The target is an antibiotic biosynthesis monooxygenase from Bacteroidota, or possibly one domain of it.

Target sequence: MIVRLVKLRFRESEIPSFLNNFEKVKSDIRAFKGCLYLELLKDAEDPSIFFTHSHWESDEALQGYRNSDLFKGIWANTKPKFSGKPEAWSTNSLDKQV

The site combines a helical stretch with neighboring strands and a loop, and the binder is a 125-residue nanobody.

Starting binder: EVQLVESGGGVVQPGRSLRLSCAASGFTFEDSMMHWVRQAPGKGLEWIGNIGPDDITDYNPSLKSLVTISRDDSTNTLYLQMNSLRAEDTAIYYCARLQGGGSSSTLRLHAGDSWGKGTLVTVSS

The predicted pose of the binder on its target:
């Protein structure tokens, strides 16, 4: 299982449009083959910074999503709204307390 | 017609750096996930990494500290920066657009994949 974190920074004027688009596509992402979890996070101090937190069965599943028409469409809508380059981390869950 | 043309290969001394380029045409480059793959003499294909339309890179863990992939969508060009080259980095380096998404654990070839002809890098003292 891969835990994927993506950090996004938006121009402030674009944030409502980003959030509206996420509402439209979030179910499609969550239903994508191999997606186990999806969460949108907002930085507690910087209103321009957001994170997607997702879980994937494998790196193959994650890369399959990143190569999909779904991903291409979401990214074409989202990329013009950035104020900085996105960053991403693929991690393994090492120790989880519930 | 999809065309991928690598350049920048050649003979280089150990410890030096080299940047490879890949000129792309015949498809919407800015929407595509692009890959670098290499093949050392007598070895199988080794996936180096990818870069998505999101400009986010994912790397083969064994090569991550040695390489940087970048793209310039205004010139339809993919880049591979290699640092601290060693004799074991001698290989043919391919630019590719892979249908299966490609990763270090599951590089699988598909009929719809597009490959460049490769550029040879020889690391020799």
């Amino acid at each position: 299982m891969i835990v994927r974190l993506v950090k996004l920074r938006f121009r402030e004027s674009e944030i409502p449009s980003f959030l509206n688009n996420f509402e439209k596509v979030k179910s499609d992402i969550r239903a994508f083959k191999g997606c186990l979890y999806l969460e949108l996070l907002k930085d507690a101090e910087d209103p321009s910074i957001f994170f997607t937190h997702s879980h994937w069965e494998s790196d193959e599943a994650l890369q399959g999503y990143r190569n999909s028409d779904l991903f291409k469409g979401i990214w074409a809508n989202t990329k013009p709204k950035f104020s900085g380059k996105p960053e991403a981390w693929s991690t393994n869950s090492l120790d989880k307390q519930v | 017609e999809v065309q991928l043309v690598e350049s920048g290969g050649g003979v280089v001394q150990p410890g030096r750096s080299l940047r490879l380029s890949c000129a792309a045409s015949g498809f919407t480059f800015e929407d595509s996930m692009m890959h670098w793959v290499r093949q050392a003499p007598g070895k199988g294909l080794e996936w180096i990494g990818n870069i998505g339309p999101d400009d986010i890179t994912d790397y083969n863990p064994s090569l991550k500290s040695l390489v940087t992939i970048s793209r310039d969508d205004s010139t339809n060009t993919l880049y591979l920066q290699m640092n601290s080259l060693r004799a074991e980095d001698t290989a043919i380096y391919y630019c590719a657009r892979l249908q299966g998404g490609g990763s270090s654990s599951t590089l699988r070839l598909h009929a719809g994949d597009s490959w460049g002809k490769g550029t040879l890098v020889t690391v020799s003292s």

Residues are numbered sequentially along each chain, without an antibody numbering scheme. Each step edits the template, meaning the best design so far. All structures and effects described here are computed predictions that no measurement has verified.

## Step 1: Four CDR2 edits

In the binder's CDR2 loop, N50 hydrogen-bonds to target Q63 and R66, G52 grazes R66, P53 contacts F71 and K79, and D58 forms salt bridges with R4 and R66. Do N50L, G52Q, P53M and D58W weaken binding?

Yes, the predicted loss is large, and no reliable pose emerges. Replacing polar partners of R66 with hydrophobic groups may contribute.

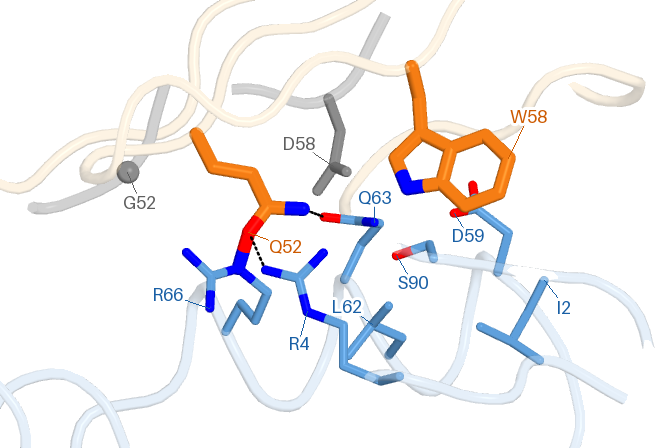
D58W and G52Q near target R4, Q63 and R66, with old side chains gray, new ones orange and target residues blue. Throughout, dashed lines are the polar contacts of just the one model drawn; some don't hold up in repeat predictions, and the text doesn't count them.

## Step 2: Tyrosines and glutamates

Binder D55 pairs with target K79, I56 rests on P86 and A88, G100 brushes N67, and R108 pairs with E60. How does a variant with D55Y, I56Y, G100E and R108E compare with the template?

It is predicted to bind far more weakly, and its placement is uncertain. Two salt bridges lose their partners, and the new E108 could repel target E60.

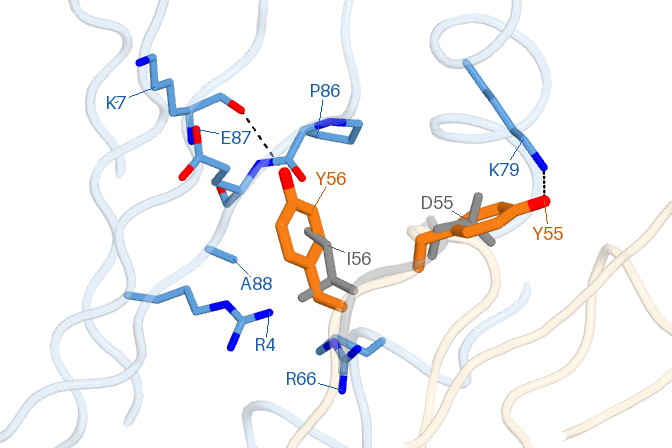
I56Y and D55Y near target K79, P86 and A88.

## Step 3: Aspartate at 56

Besides touching target P86 and A88, binder I56 makes a backbone hydrogen bond to R66. What affinity change is expected from I56D alone?

A large predicted decrease, with no dependable pose. A charged group is probably costly to bury against these nonpolar residues.

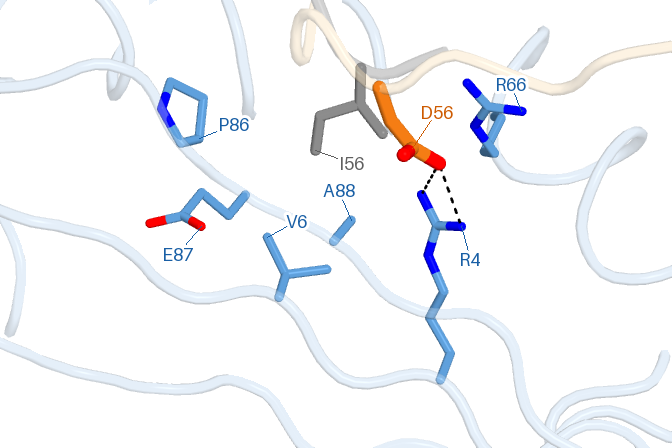
I56D near target R66, P86, E87 and A88.

## Step 4: Edits in all three loops

Binder D31 lightly touches target K72, G52 grazes R66, and S103 skims D59 and Q63, while D55 pairs with K79. Is it true that D31P, G52S, D55S and S103G make a poorer binder?

Yes, far poorer in the prediction, which cannot place it reliably. Losing the salt bridge is one possible cause among four edits.

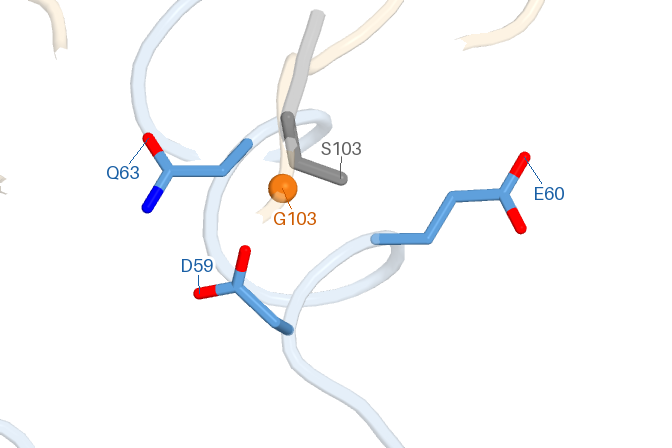
S103G near target D59, E60 and Q63.

## Step 5: CDR2 and position 108

Binder G52, P53, I56 and R108 lie by target R66, F71, P86 and E60, respectively. Do G52D, P53W, I56M and R108H loosen the binder's hold?

Yes, predicted binding falls sharply and the pose is unresolved. Larger side chains may crowd CDR2, and mostly neutral histidine is an unlikely substitute for arginine in a salt bridge.

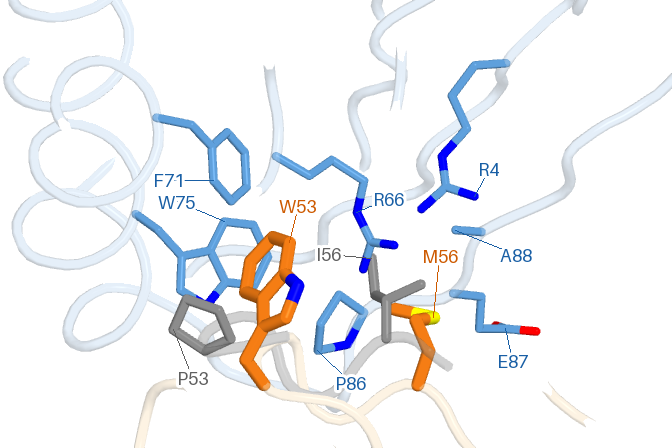
I56M and P53W near target F71, W75, P86 and A88.

## Step 6: Tryptophan at 56

I56W puts a large aromatic group where the binder's isoleucine meets target P86 and A88. How does it bind relative to the template?

Much more weakly, according to the model, and without a convincing pose. Taken with I56D, this suggests that size and shape matter here alongside hydrophobicity.

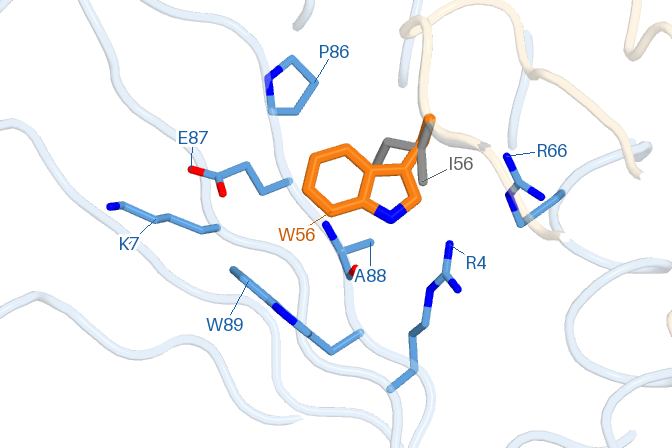
I56W, overlaid on the earlier design's pose, near target R66, P86 and A88.

## Step 7: Isoleucine at 53

Binder P53 lies against target F71 and makes a backbone hydrogen bond to K79. What should P53I do to affinity?

Predicted affinity rises, and this variant becomes the template. I53 gives up that hydrogen bond but reaches target F71, K72 and W75, while binder D58 gains packing against Q63. The branched side chain probably covers the aromatic patch more fully.

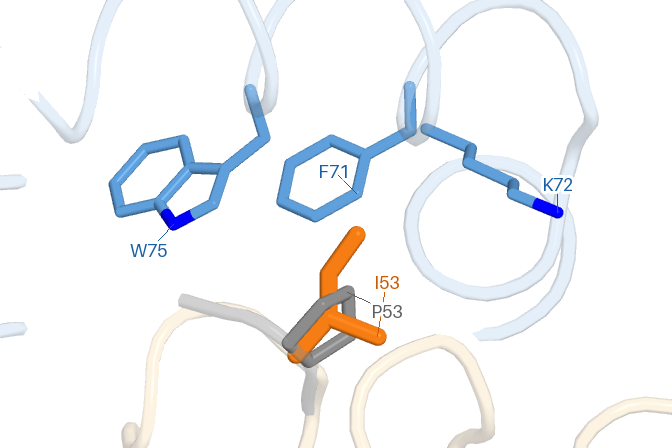
P53I near target F71, K72 and W75.

## Step 8: Glycine at 99

Binder Q99, in CDR3, makes a backbone hydrogen bond to target N67. Would a colleague be justified in expecting poorer binding from Q99G?

No, computed binding is comparable, and the template keeps Q99. G99 only grazes N67, so neither the glutamine side chain nor that bond seems essential.

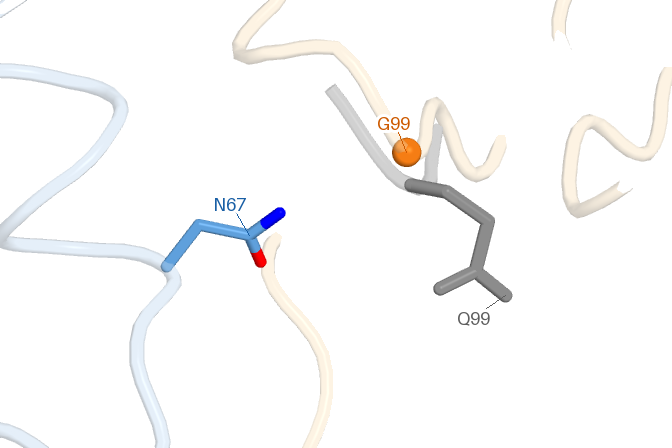
Q99G near target N67.

## Step 9: Position 58 and CDR3

Binder D58 engages target R4, R66 and Q63, G100 and G101 brush N67, and T106 rests on E60. Do D58W, G100N, G101R and T106K make a weaker binder?

Yes, modelled binding is weaker. W58 leans on target S90, N100 and R101 make only glancing contacts, and K106 has no lasting partner. Binder D31 and S103 gain hydrogen bonds to target K72 and D59, but these may not repay the loss of D58's salt bridges.

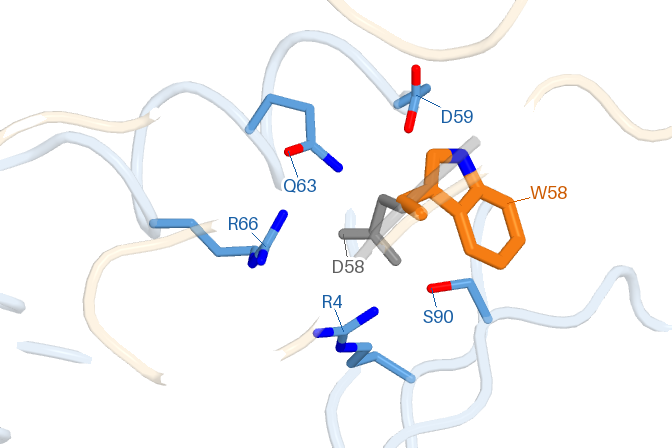
D58W near target R4, Q63, R66 and S90.

## Step 10: Aromatics, serine and leucine

Binder D31 touches target K72, I53 covers the aromatic patch, D58 pairs with R4 and R66, and S103 skims D59, E60 and Q63. How does binding compare after D31F, I53Y, D58S and S103L?

It is predicted to be far weaker, with no trustworthy pose. Removing the charge at 58 and crowding position 53 are both plausible causes.

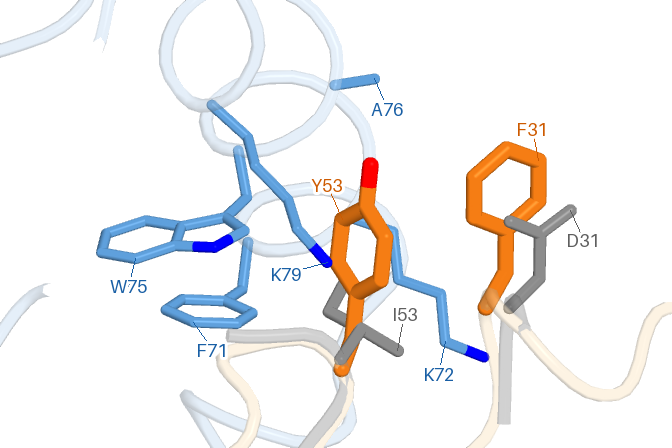
I53Y and D31F near target F71, K72 and W75.

## Step 11: Positions 102 and 110

Binder G102 scarcely reaches target Q63, and H110 has no consistent target contact. What affinity change should G102A and H110R bring?

A predicted increase, and both edits join the template. R110 forms a salt bridge with target E60, A102 still only grazes Q63, and a backbone hydrogen bond to N67 shifts from binder Q99 to G100. The new charge pair is an appealing explanation, but alanine could also help by restricting the loop.

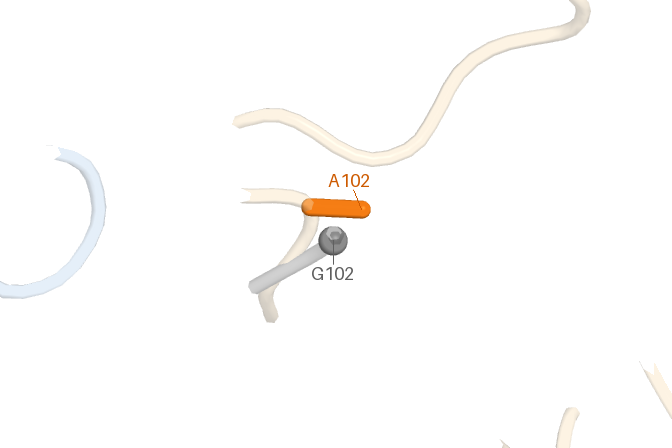
G102A, with no target residue close enough to be drawn.

## Step 12: Two reversions

Binder I53 contacts target F71, K72 and W75, now with a backbone hydrogen bond to W75, while A102 brushes Q63. Is it fair to expect poorer binding from I53P and A102G?

Yes, the computed drop is large, even with R110 retained. P53 returns to target F71 and K79, G102 grazes Q63, and the N67 bond moves back to binder Q99. Reduced coverage of the aromatic patch fits step 7, though losing alanine may also matter.

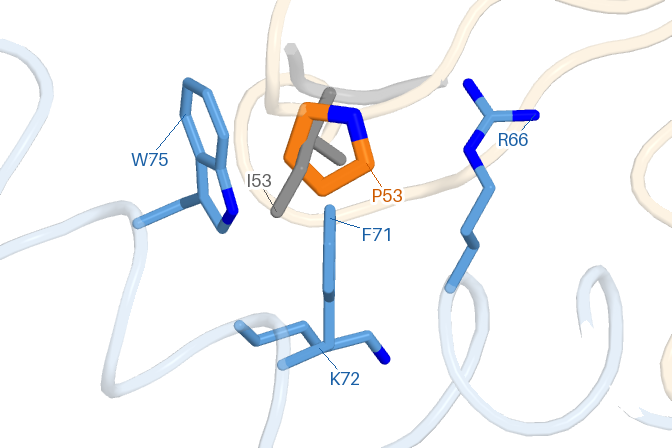
I53P near target F71, K72 and W75.

## Step 13: Four CDR3 edits

Binder Q99 now just skims target N67, T106 rests on E60, and L107 and L109 have no regular target partner. Do Q99G, T106N, L107I and L109R weaken binding?

No, it is predicted to be stronger, and all four enter the template. N106 hydrogen-bonds to target E60, G99 brushes N67, and I107 and R109 still lack steady contacts. An amide may suit the glutamate better, although no variant tests T106N alone.

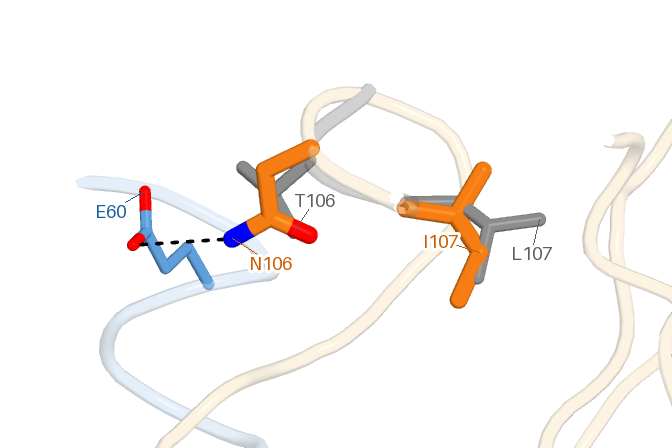
T106N and L107I near target E60.

## Step 14: A pair of glycines

Binder G100 makes a backbone hydrogen bond to target N67, and G101 lightly touches E60, Q63 and G64. How does a variant with G100T and G101N compare with the template?

Its modelled binding is much weaker. N101 presses against target E60 and G64, but T100 loses the N67 bond, and a salt bridge between binder D31 and target K72 disappears. The loop may need a backbone shape that glycine adopts more easily.

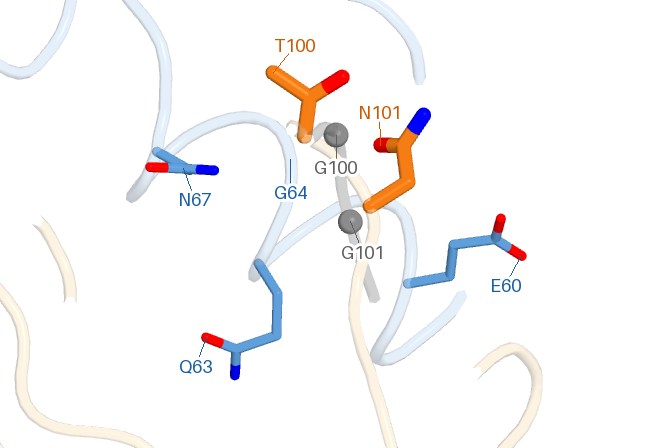
G101N and G100T near target E60, Q63, G64 and N67.

## Step 15: Glutamine at 50

Binder N50 hydrogen-bonds to target Q63 and R66. What is the expected effect of N50Q, which lengthens the side chain by one carbon?

A large decrease in predicted affinity. Q50 keeps the bond to Q63 but loses R66. Binder D58 also loses its hydrogen bond to target Q63, M33 its contact with N67, and D31 its salt bridge with K72. The extra length probably disturbs a closely fitted polar network.

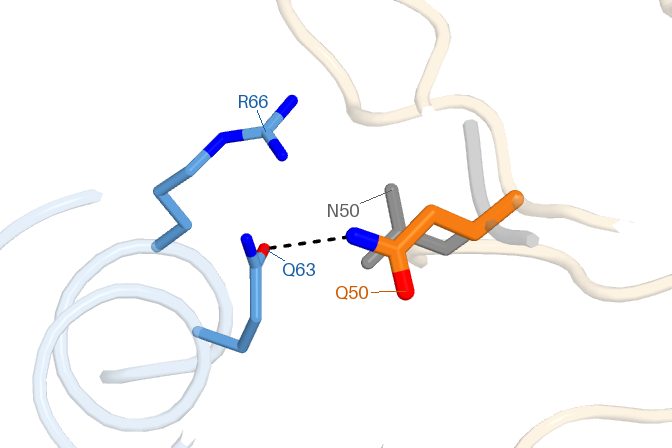
N50Q near target Q63 and R66.

## Step 16: Two aliphatic swaps

Binder I53 sits against target F71, K72 and W75, and L98 makes a backbone hydrogen bond to N67. Is it true that I53L and L98V give a poorer binder?

Yes, predicted binding declines and the template stands. Both new residues keep the same partners, so the contacts do not explain the loss.

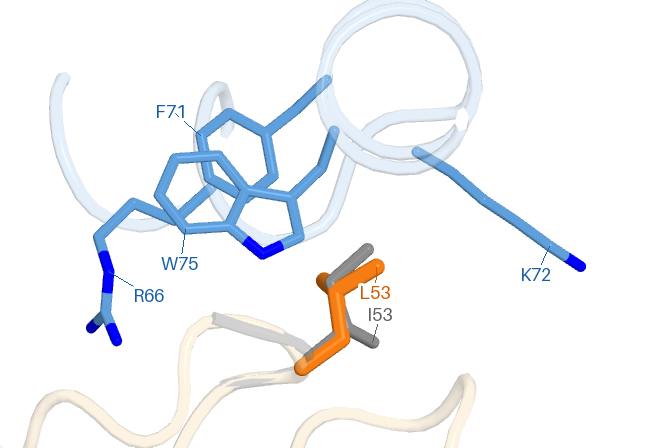
I53L near target F71, K72 and W75.

## What this target wants

The best design comes from step 13 and carries P53I, Q99G, G102A, T106N, L107I, L109R and H110R. It is predicted to bind far better than the starting binder, with a confidently modelled interface.

Final binder: EVQLVESGGGVVQPGRSLRLSCAASGFTFEDSMMHWVRQAPGKGLEWIGNIGIDDITDYNPSLKSLVTISRDDSTNTLYLQMNSLRAEDTAIYYCARLGGGASSSNIRRRAGDSWGKGTLVTVSS

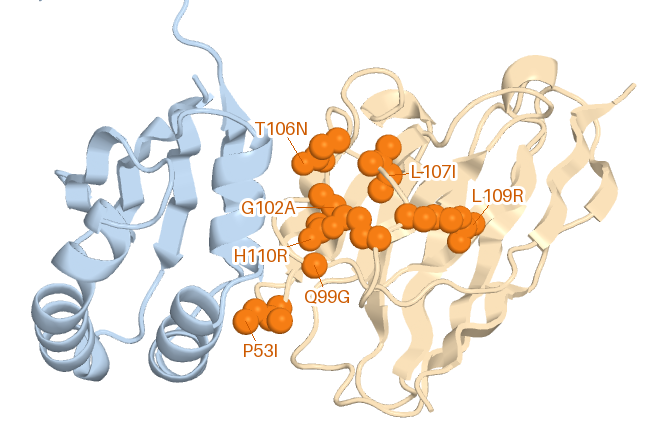
The final complex, with the target pale blue, the binder pale orange and side chains that differ from the start as orange spheres.

The predictions favor a binder whose CDR2 carries much of the interface. Isoleucine at 53 covers target F71, K72 and W75, and isoleucine at 56 fits against P86 and A88. Short polar side chains, binder N50, D54 and D58, surround target R66, with D58 also reaching R4. Binder D55 pairs with target K79, while CDR1 adds D31 against K72 and M33 against R66 and N67.

In CDR3, the predictions favor backbone hydrogen bonds from L98 and G100 to target N67, and hydrogen-bond donors or positive charges facing target E60, such as N106 and R110. These preferences are less certain because they come from combined edits.

The clearest things to avoid, by these predictions, are aspartate or tryptophan at binder position 56 and the longer glutamine at 50. Combined edits also argue against removing the acids at 55 and 58 or replacing the glycines at 100 and 101.